Our target is a PsbP C-terminal domain-containing protein from the Bacteroidota/Chlorobiota group. The site is a largely hydrophobic patch formed by helices, strands and loops, with charged residues around it.

Here is the target's sequence: MKKLYMIILLLSITTHSFSQNFTTKNAGNCYSLSIPNYMAKTYDLNDAATLQYKNAVKEAYVIVIEDSKEELNSLSMIFQNPTEFLENFTKEYQLESENRTISEITEFKSNKNQHAQVEMSWNSEEGSIYMLITVVETKEHFYKILCWTLSEYKDNLRDDYLTISKSLVD

And here is our starting minibinder, 63 residues long: RRRRRRRSDAERELIERLLAAIERRFAGSAEREARFRRMIRAFRDGDDDVTPDELRRFLLANI

The two are predicted to dock like this:
């Protein structure tokens, strides 16, 4: 009998240790994303986004822009993969901003979906900005996940942003 | 001598659909609305610089 409740206690401890900092949030036309518990839902970041979360004290911001492949196809916008989508997006995004930098593209698979990702920085009136940009291709959609902060907080937030960027399911 | 190219009916219809998609996506944003209104005026004035590729780039990257 003591061995049984010791096993139950150990299982309880292990289950508490792996999901405490993030919560899955449903959004838009039937997708979900894991959001750090320190972020709250907001409505003032981008009118085109179907998901918006922030923590203004941490200067942590996340939005998702979703694009239906059916709608893109009706406009003759056909992308072969998320890398091509990302390249077309970044071709002009923040292009005129001072001190703009962009990393090489990282490609990876998560939740059975192909991802293409870059890190971008630029100077704004509010300071130096760091953004993690991830495009996720699903069966019927492309999603842009934009996670940003001030460059001075990059090291505090980047691991959480990478976790967010891998978590999309539709 | 090169003749000035006119838009086909198919291209005009595609541009009109792109302008409508831009309007739907960015409705309620005053800054973005001003920019796409300039694109609409340029299209109506026959400006050859308003192309499907420019409008596609605007739709993707104007966020």
């Amino acid at each position: 009998m003591k061995k049984l409740y010791m096993i139950i206690l150990l299982l309880s401890i292990t289950t508490h240790s792996f999901s405490q900092n993030f919560t899955t949030k449903n959004a838009g036309n039937c997708y979900s994303l894991s959001i750090p518990n320190y972020m709250a839902k907001t409505y003032d970041l981008n009118d085109a986004a179907t998901l918006q979360y922030k923590n203004a004290v941490k200067e942590a911001y996340v939005i998702v822009i979703e694009d239906s492949k059916e709608e893109l196809n009706s406009l003759s916008m056909i992308f072969q993969n998320p890398t091509e989508f990302l390249e077309n997006f970044t071709k002009e995004y923040q292009l005129e901003s001072e001190n703009r930098t962009i990393s090489e593209i990282t490609e990876f698979k998560s939740n059975k979906n192909q991802h293409a990702q870059v890190e971008m920085s630029w100077n704004s009136e509010e300071g130096s900005i760091y953004m993690l940009i991830t495009v996720v291709e699903t069966k019927e959609h492309f999603y842009k996940i934009l996670c940003w902060t001030l460059s001075e907080y990059k090291d505090n937030l980047r691991d959480d942003y990478l976790t967010i960027s891998k978590s999309l399911v539709d | 001598r090169r003749r000035r190219r006119r838009r086909s009916d198919a291209e005009r219809e595609l541009i009109e659909r792109l302008l409508a998609a831009i309007e739907r996506r960015f409705a309620g944003s005053a800054e973005r609305e001003a920019r796409f209104r300039r694109m609409i005026r340029a299209f109506r004035d026959g400006d050859d610089d308003v192309t499907p590729d420019e409008l596609r780039r605007f739709l993707l990257a104007n966020i």

Every structure and every change in binding here is computed; none was measured.

At the start, the binder's first helix lays L14, L18 and A21 against target L75. Its R17 hydrogen-bonds to the backbone of target S74, and its R25 forms a salt bridge with target D67. The third helix covers target M77, F79, F85 and F89, and the binder's terminal I63 rests against target F89 and L146. All mutations are in the binder, and each design is built from and compared with the best so far, which we call the baseline.

We begin with G28->M, which ranks about the same as the start. This loop glycine only grazes target D47, and methionine finds no lasting partner. Salt bridges to target E92 and E96 shift or appear elsewhere without a net benefit, so the baseline stays.

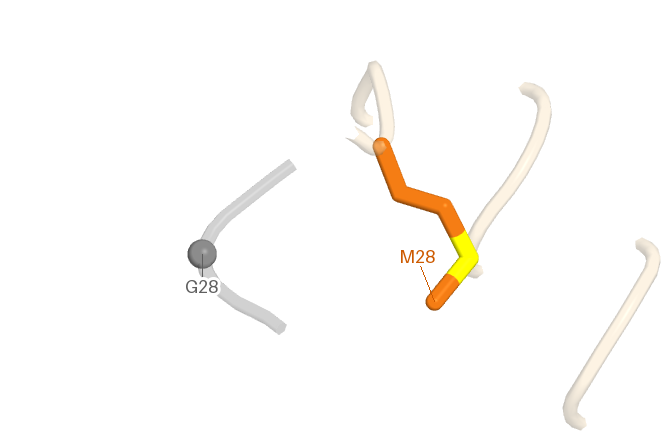
G28->M, with the old binder overlaid on the new pose and no target residue near enough to draw; close-ups show old side chains in gray, new ones in orange and target residues in blue. In every panel, a dashed line is a polar contact in that particular model; only those that persist from model to model count as bonds in the text.

Next come R56->K and L60->R, and the predicted effect is strongly negative. In the third helix, R56 bonds to the backbone of target L75, while L60 nestles against target M77, F79, F85 and N88. The variant cannot be placed reliably. A charge in that greasy patch is a plausible cause, though we cannot separate the two mutations.

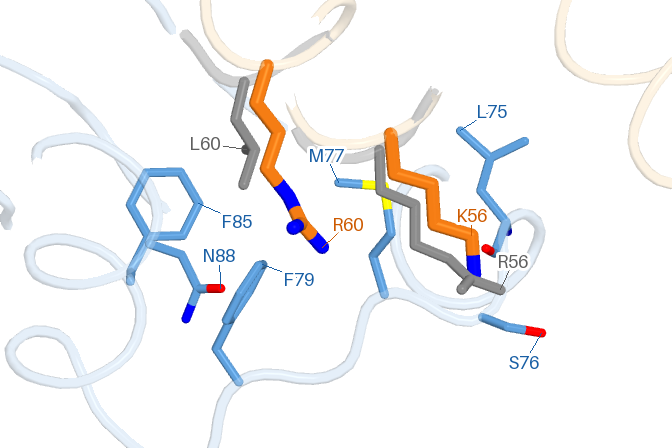
R56->K and L60->R, laid onto the earlier pose, with target L75, M77, F79 and F85.

With L18->E and L60->W, the design ranks far worse, and no dependable binding arrangement emerges. Glutamate puts a charge where L18 touched target L75, and tryptophan may be too bulky for the space L60 filled. Either could be responsible.

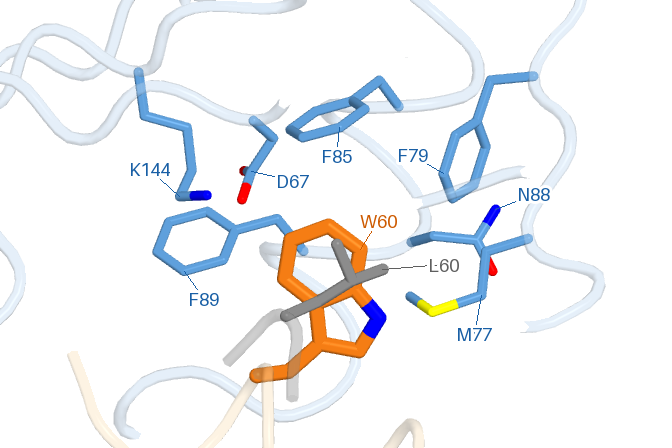
L60->W among target M77, F79, F85, N88 and F89.

Pairing R17->H with I63->M is predicted to be harmless, though no improvement. Histidine keeps the hydrogen bond to target S74 and also leans against that residue. Methionine gives up isoleucine's contacts with target F89 and L146, while its backbone bonds to target K144. Binder R25 also gains polar contacts with target E66 and E71, so gains may offset losses. We keep the baseline.

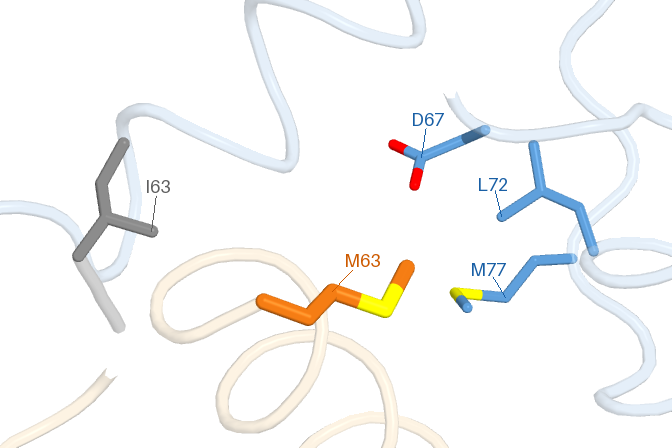
I63->M near target D67, L72 and M77, with the old binder overlaid on the new pose.

R17->A, on its own, comes out behind in the prediction. Alanine touches target L75, but its side chain cannot bond to the backbone of target S74. Since histidine kept that bond in a design that held level, the bond seems worth having.

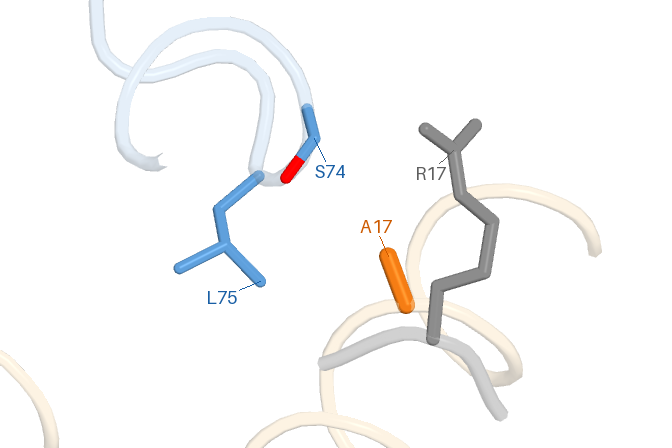
R17->A beside target S74 and L75.

Now take I63->E, which underperforms badly in silico. Isoleucine sat against target F89 and L146; with glutamate, the model finds no convincing placement for the binder. A carboxylate is costly to strip of water, and those nonpolar neighbors presumably offer nothing in return.

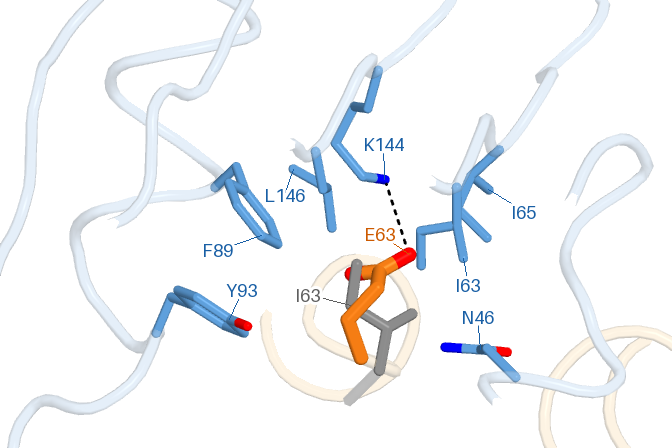
Binder I63->E with target I65, F89, Y93, K144 and L146.

The combination of L18->M and L60->I ranks worse. Methionine only brushes target L75, where leucine made firm contact. Isoleucine keeps target M77 and N88 and adds target F89 and a backbone bond to target K144, but loses target F79 and F85. Both replacements are hydrophobic, which suggests that shape matters at one or both positions.

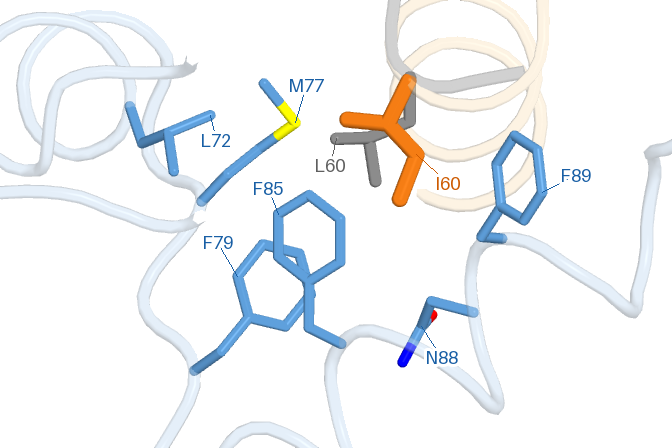
L60->I among target M77, F79, F85, N88 and F89.

L14->M together with R17->T is predicted to be very harmful. These first-helix residues held target L75 and S74, respectively, and the new complex is too uncertain to read. Threonine may be too short for the hydrogen bond and is less comfortable in a helix, but the methionine could contribute too.

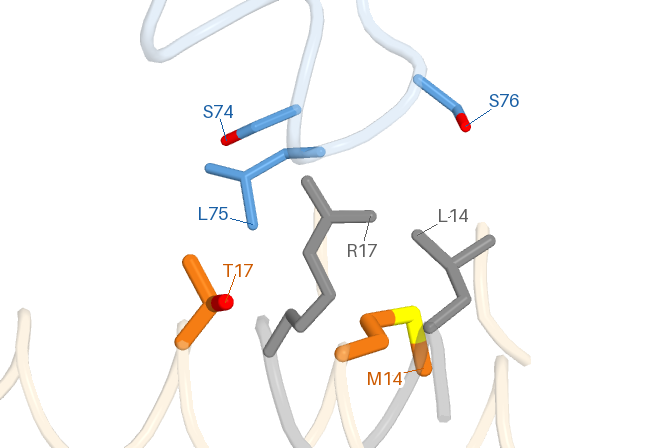
L14->M and R17->T beside target S74, L75 and S76.

R56->Q, by itself, ranks far better. Like arginine, glutamine lies against target M77 and bonds to the backbone of target L75, but it also bonds to the backbone of target S76. Binder L14 now reaches that serine as well. An amide can both donate and accept hydrogen bonds, which probably suits this stretch of backbone. This design becomes the baseline.

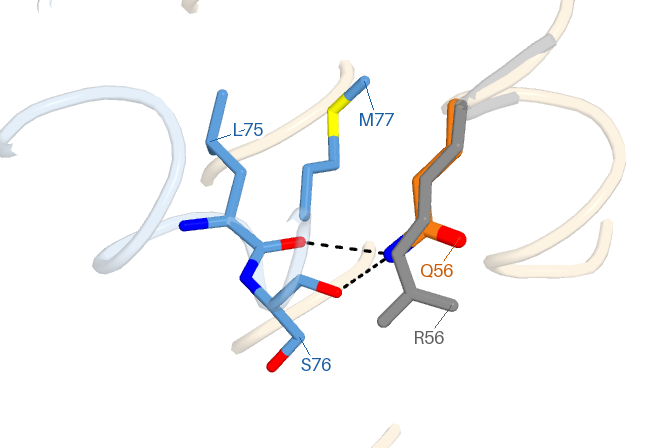
R56->Q with target L75, S76 and M77.

From there, L14->V with Q56->Y comes out far behind in the prediction, without a trustworthy bound structure. Tyrosine is unlikely to reproduce glutamine's backbone bonds, and valine may fall short of target L75 and S76, which L14 touched. We cannot say which matters more.

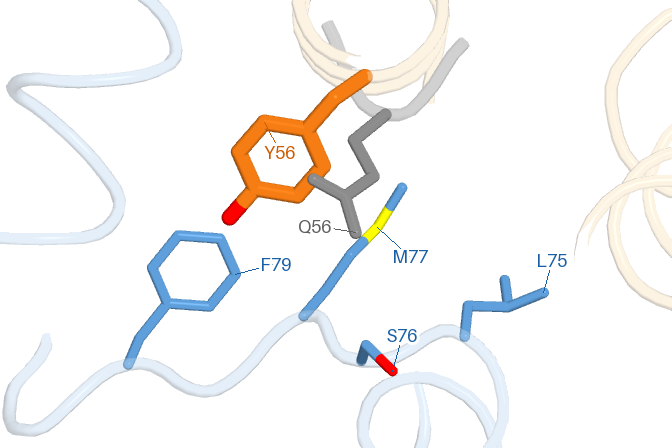
Q56->Y with target L75, S76, M77 and F79.

For E33->Y and D49->G, the predicted effect is neutral. Neither loop position holds a contact with the target before or after, which fits the result. Neither mutation is kept.

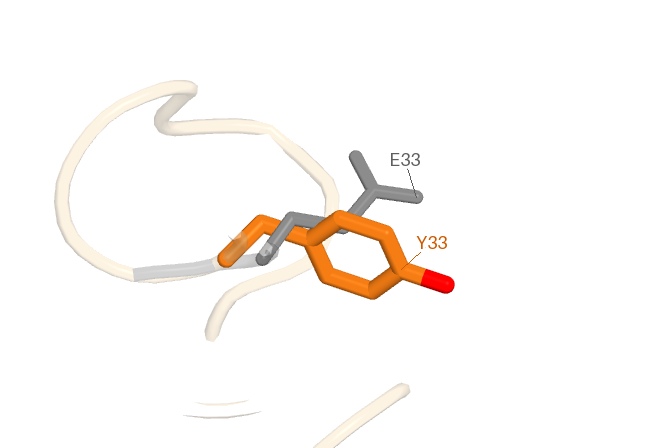
E33->Y, with no target residue close enough to draw.

F26->L underperforms the baseline in silico. This loop phenylalanine lightly touches target A48, and leucine loses even that, although the third helix gains some packing. The contacts do not really explain the result; perhaps the ring helps support the binder's own loop.

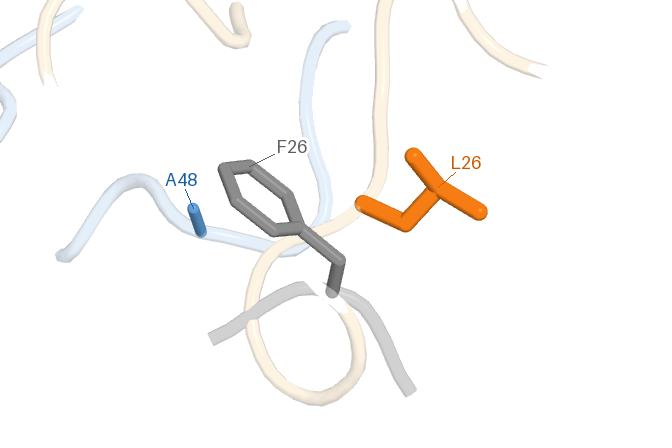
F26->L near target A48.

S29->V and L59->F together come out ahead in the prediction. In the loop, serine skimmed target D47, and valine has no stable partner. In the third helix, the baseline's L59 only grazes target L75 and M77, whereas phenylalanine sits firmly against both. Binder L60 trades target N88 and F89 for M77, and binder R35 gains a salt bridge to target E92. The larger ring seems the likelier source of the gain, but no design isolates it. Both mutations join Q56 in the baseline.

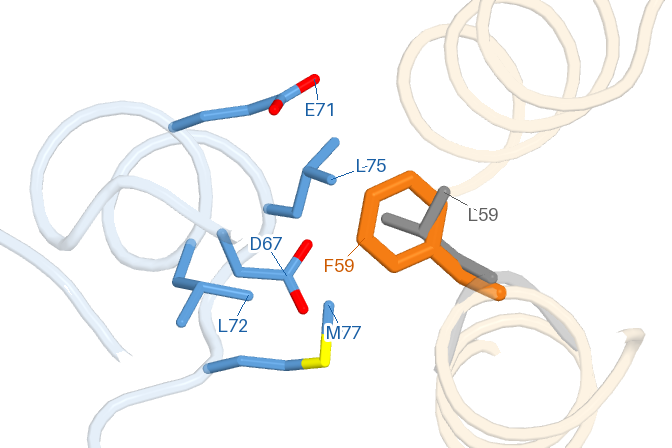
L59->F with target E71, L72, L75 and M77.

With A30->P, the predicted effect is negative. Neither residue engages the target from this loop position, but binder F26 loses its contact with target A48, while binder V29 meets target D47. Proline's constrained backbone may reshape the loop unfavorably.

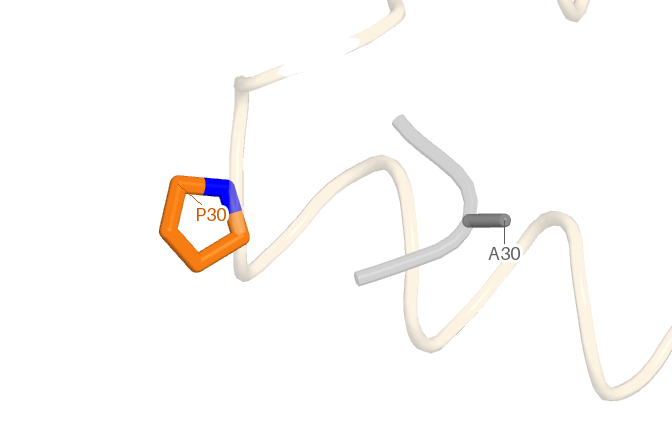
A30->P, with the old binder overlaid on the new pose and no target residue within drawing range.

F43->A plus I63->V ranks far worse. In this baseline, I63 contacts target I65, F89, Y93 and L146; valine keeps all but L146. F43, in the second helix, has no regular contact with the target, nor does alanine, so removing the ring might instead weaken the binder's own core. The binder also loses its F26 contact and R35 salt bridge. Either mutation could be to blame.

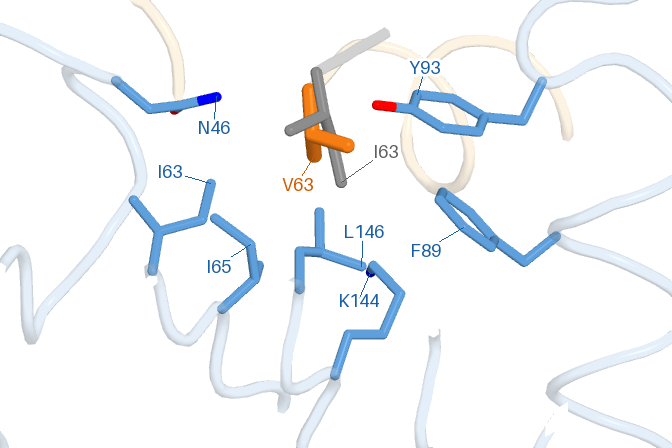
Binder I63->V with target I65, F89, Y93 and L146.

R57->S ranks level with the baseline. This third-helix arginine forms a salt bridge with target E92, which serine merely touches. The bridge appears dispensable, perhaps because binder R35 pairs with the same glutamate. We stay with the baseline.

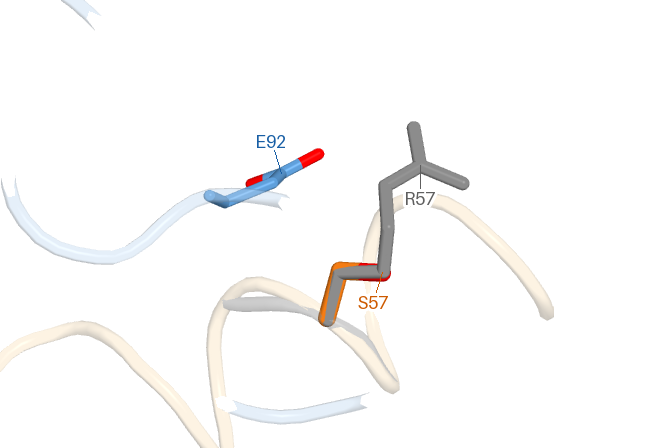
R57->S beside target E92.

F26->E with I63->S is predicted to be strongly harmful. Glutamate gives up the ring's contact with target A48 and hovers near target D67's fellow acid D47. Serine hydrogen-bonds to target K144 but abandons target I65, F89, Y93 and L146. Both mutations replace nonpolar packing with polar groups, and the new bond apparently cannot compensate.

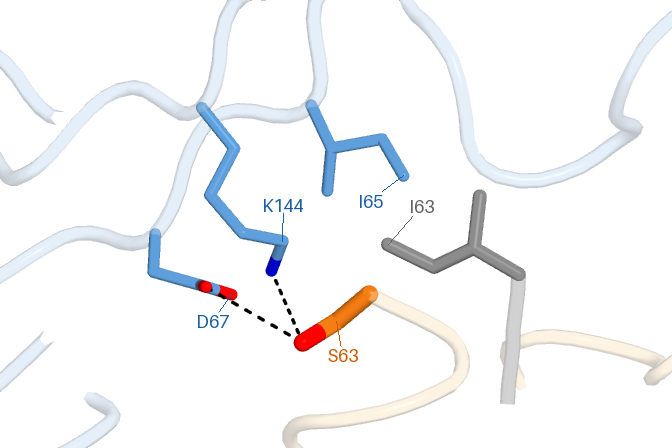
I63->S near target I65, D67 and K144, with the old binder overlaid on the new pose.

The best design overall therefore carries S29->V, R56->Q and L59->F, and it far outperforms the start in silico.

Here is its sequence: RRRRRRRSDAERELIERLLAAIERRFAGVAEREARFRRMIRAFRDGDDDVTPDELQRFFLANI

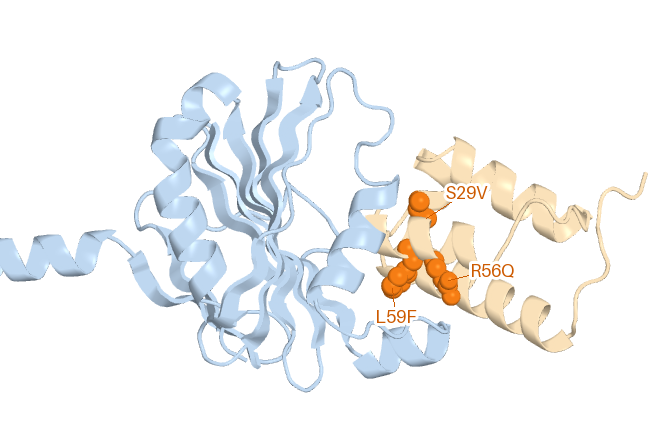
The whole final complex, with the target in pale blue, the binder in pale orange and the side chains that differ from the start as orange spheres.

So what does this target want from a binder? The predictions favor nonpolar side chains around target L75 and M77, supplied by binder L14, L18, A21 and probably F59, with hydrogen bonds to the neighboring target backbone. Glutamine at binder position 56 has the clearest support, and position 17 seems to need a side chain that can bond to target S74, as arginine and histidine do.

They also favor leucine at binder position 60, against target M77, F79 and F85, and a sizable hydrophobic residue at 63, where isoleucine reaches target F89 and L146 and methionine was tolerated in one pairing. In the binder's loop, phenylalanine is preferred at 26. Binder R25 still pairs with target D67, though it was never varied, while the salt bridge from position 57 looks optional.

The predictions argue against glutamate at binder position 63, alanine at 17, leucine at 26 and proline at 30. Less certainly, because these mutations came in pairs, they disfavor charges at 18, 26 and 60, bulky rings at 56 and 60, and smaller side chains at 14, 43 and 63.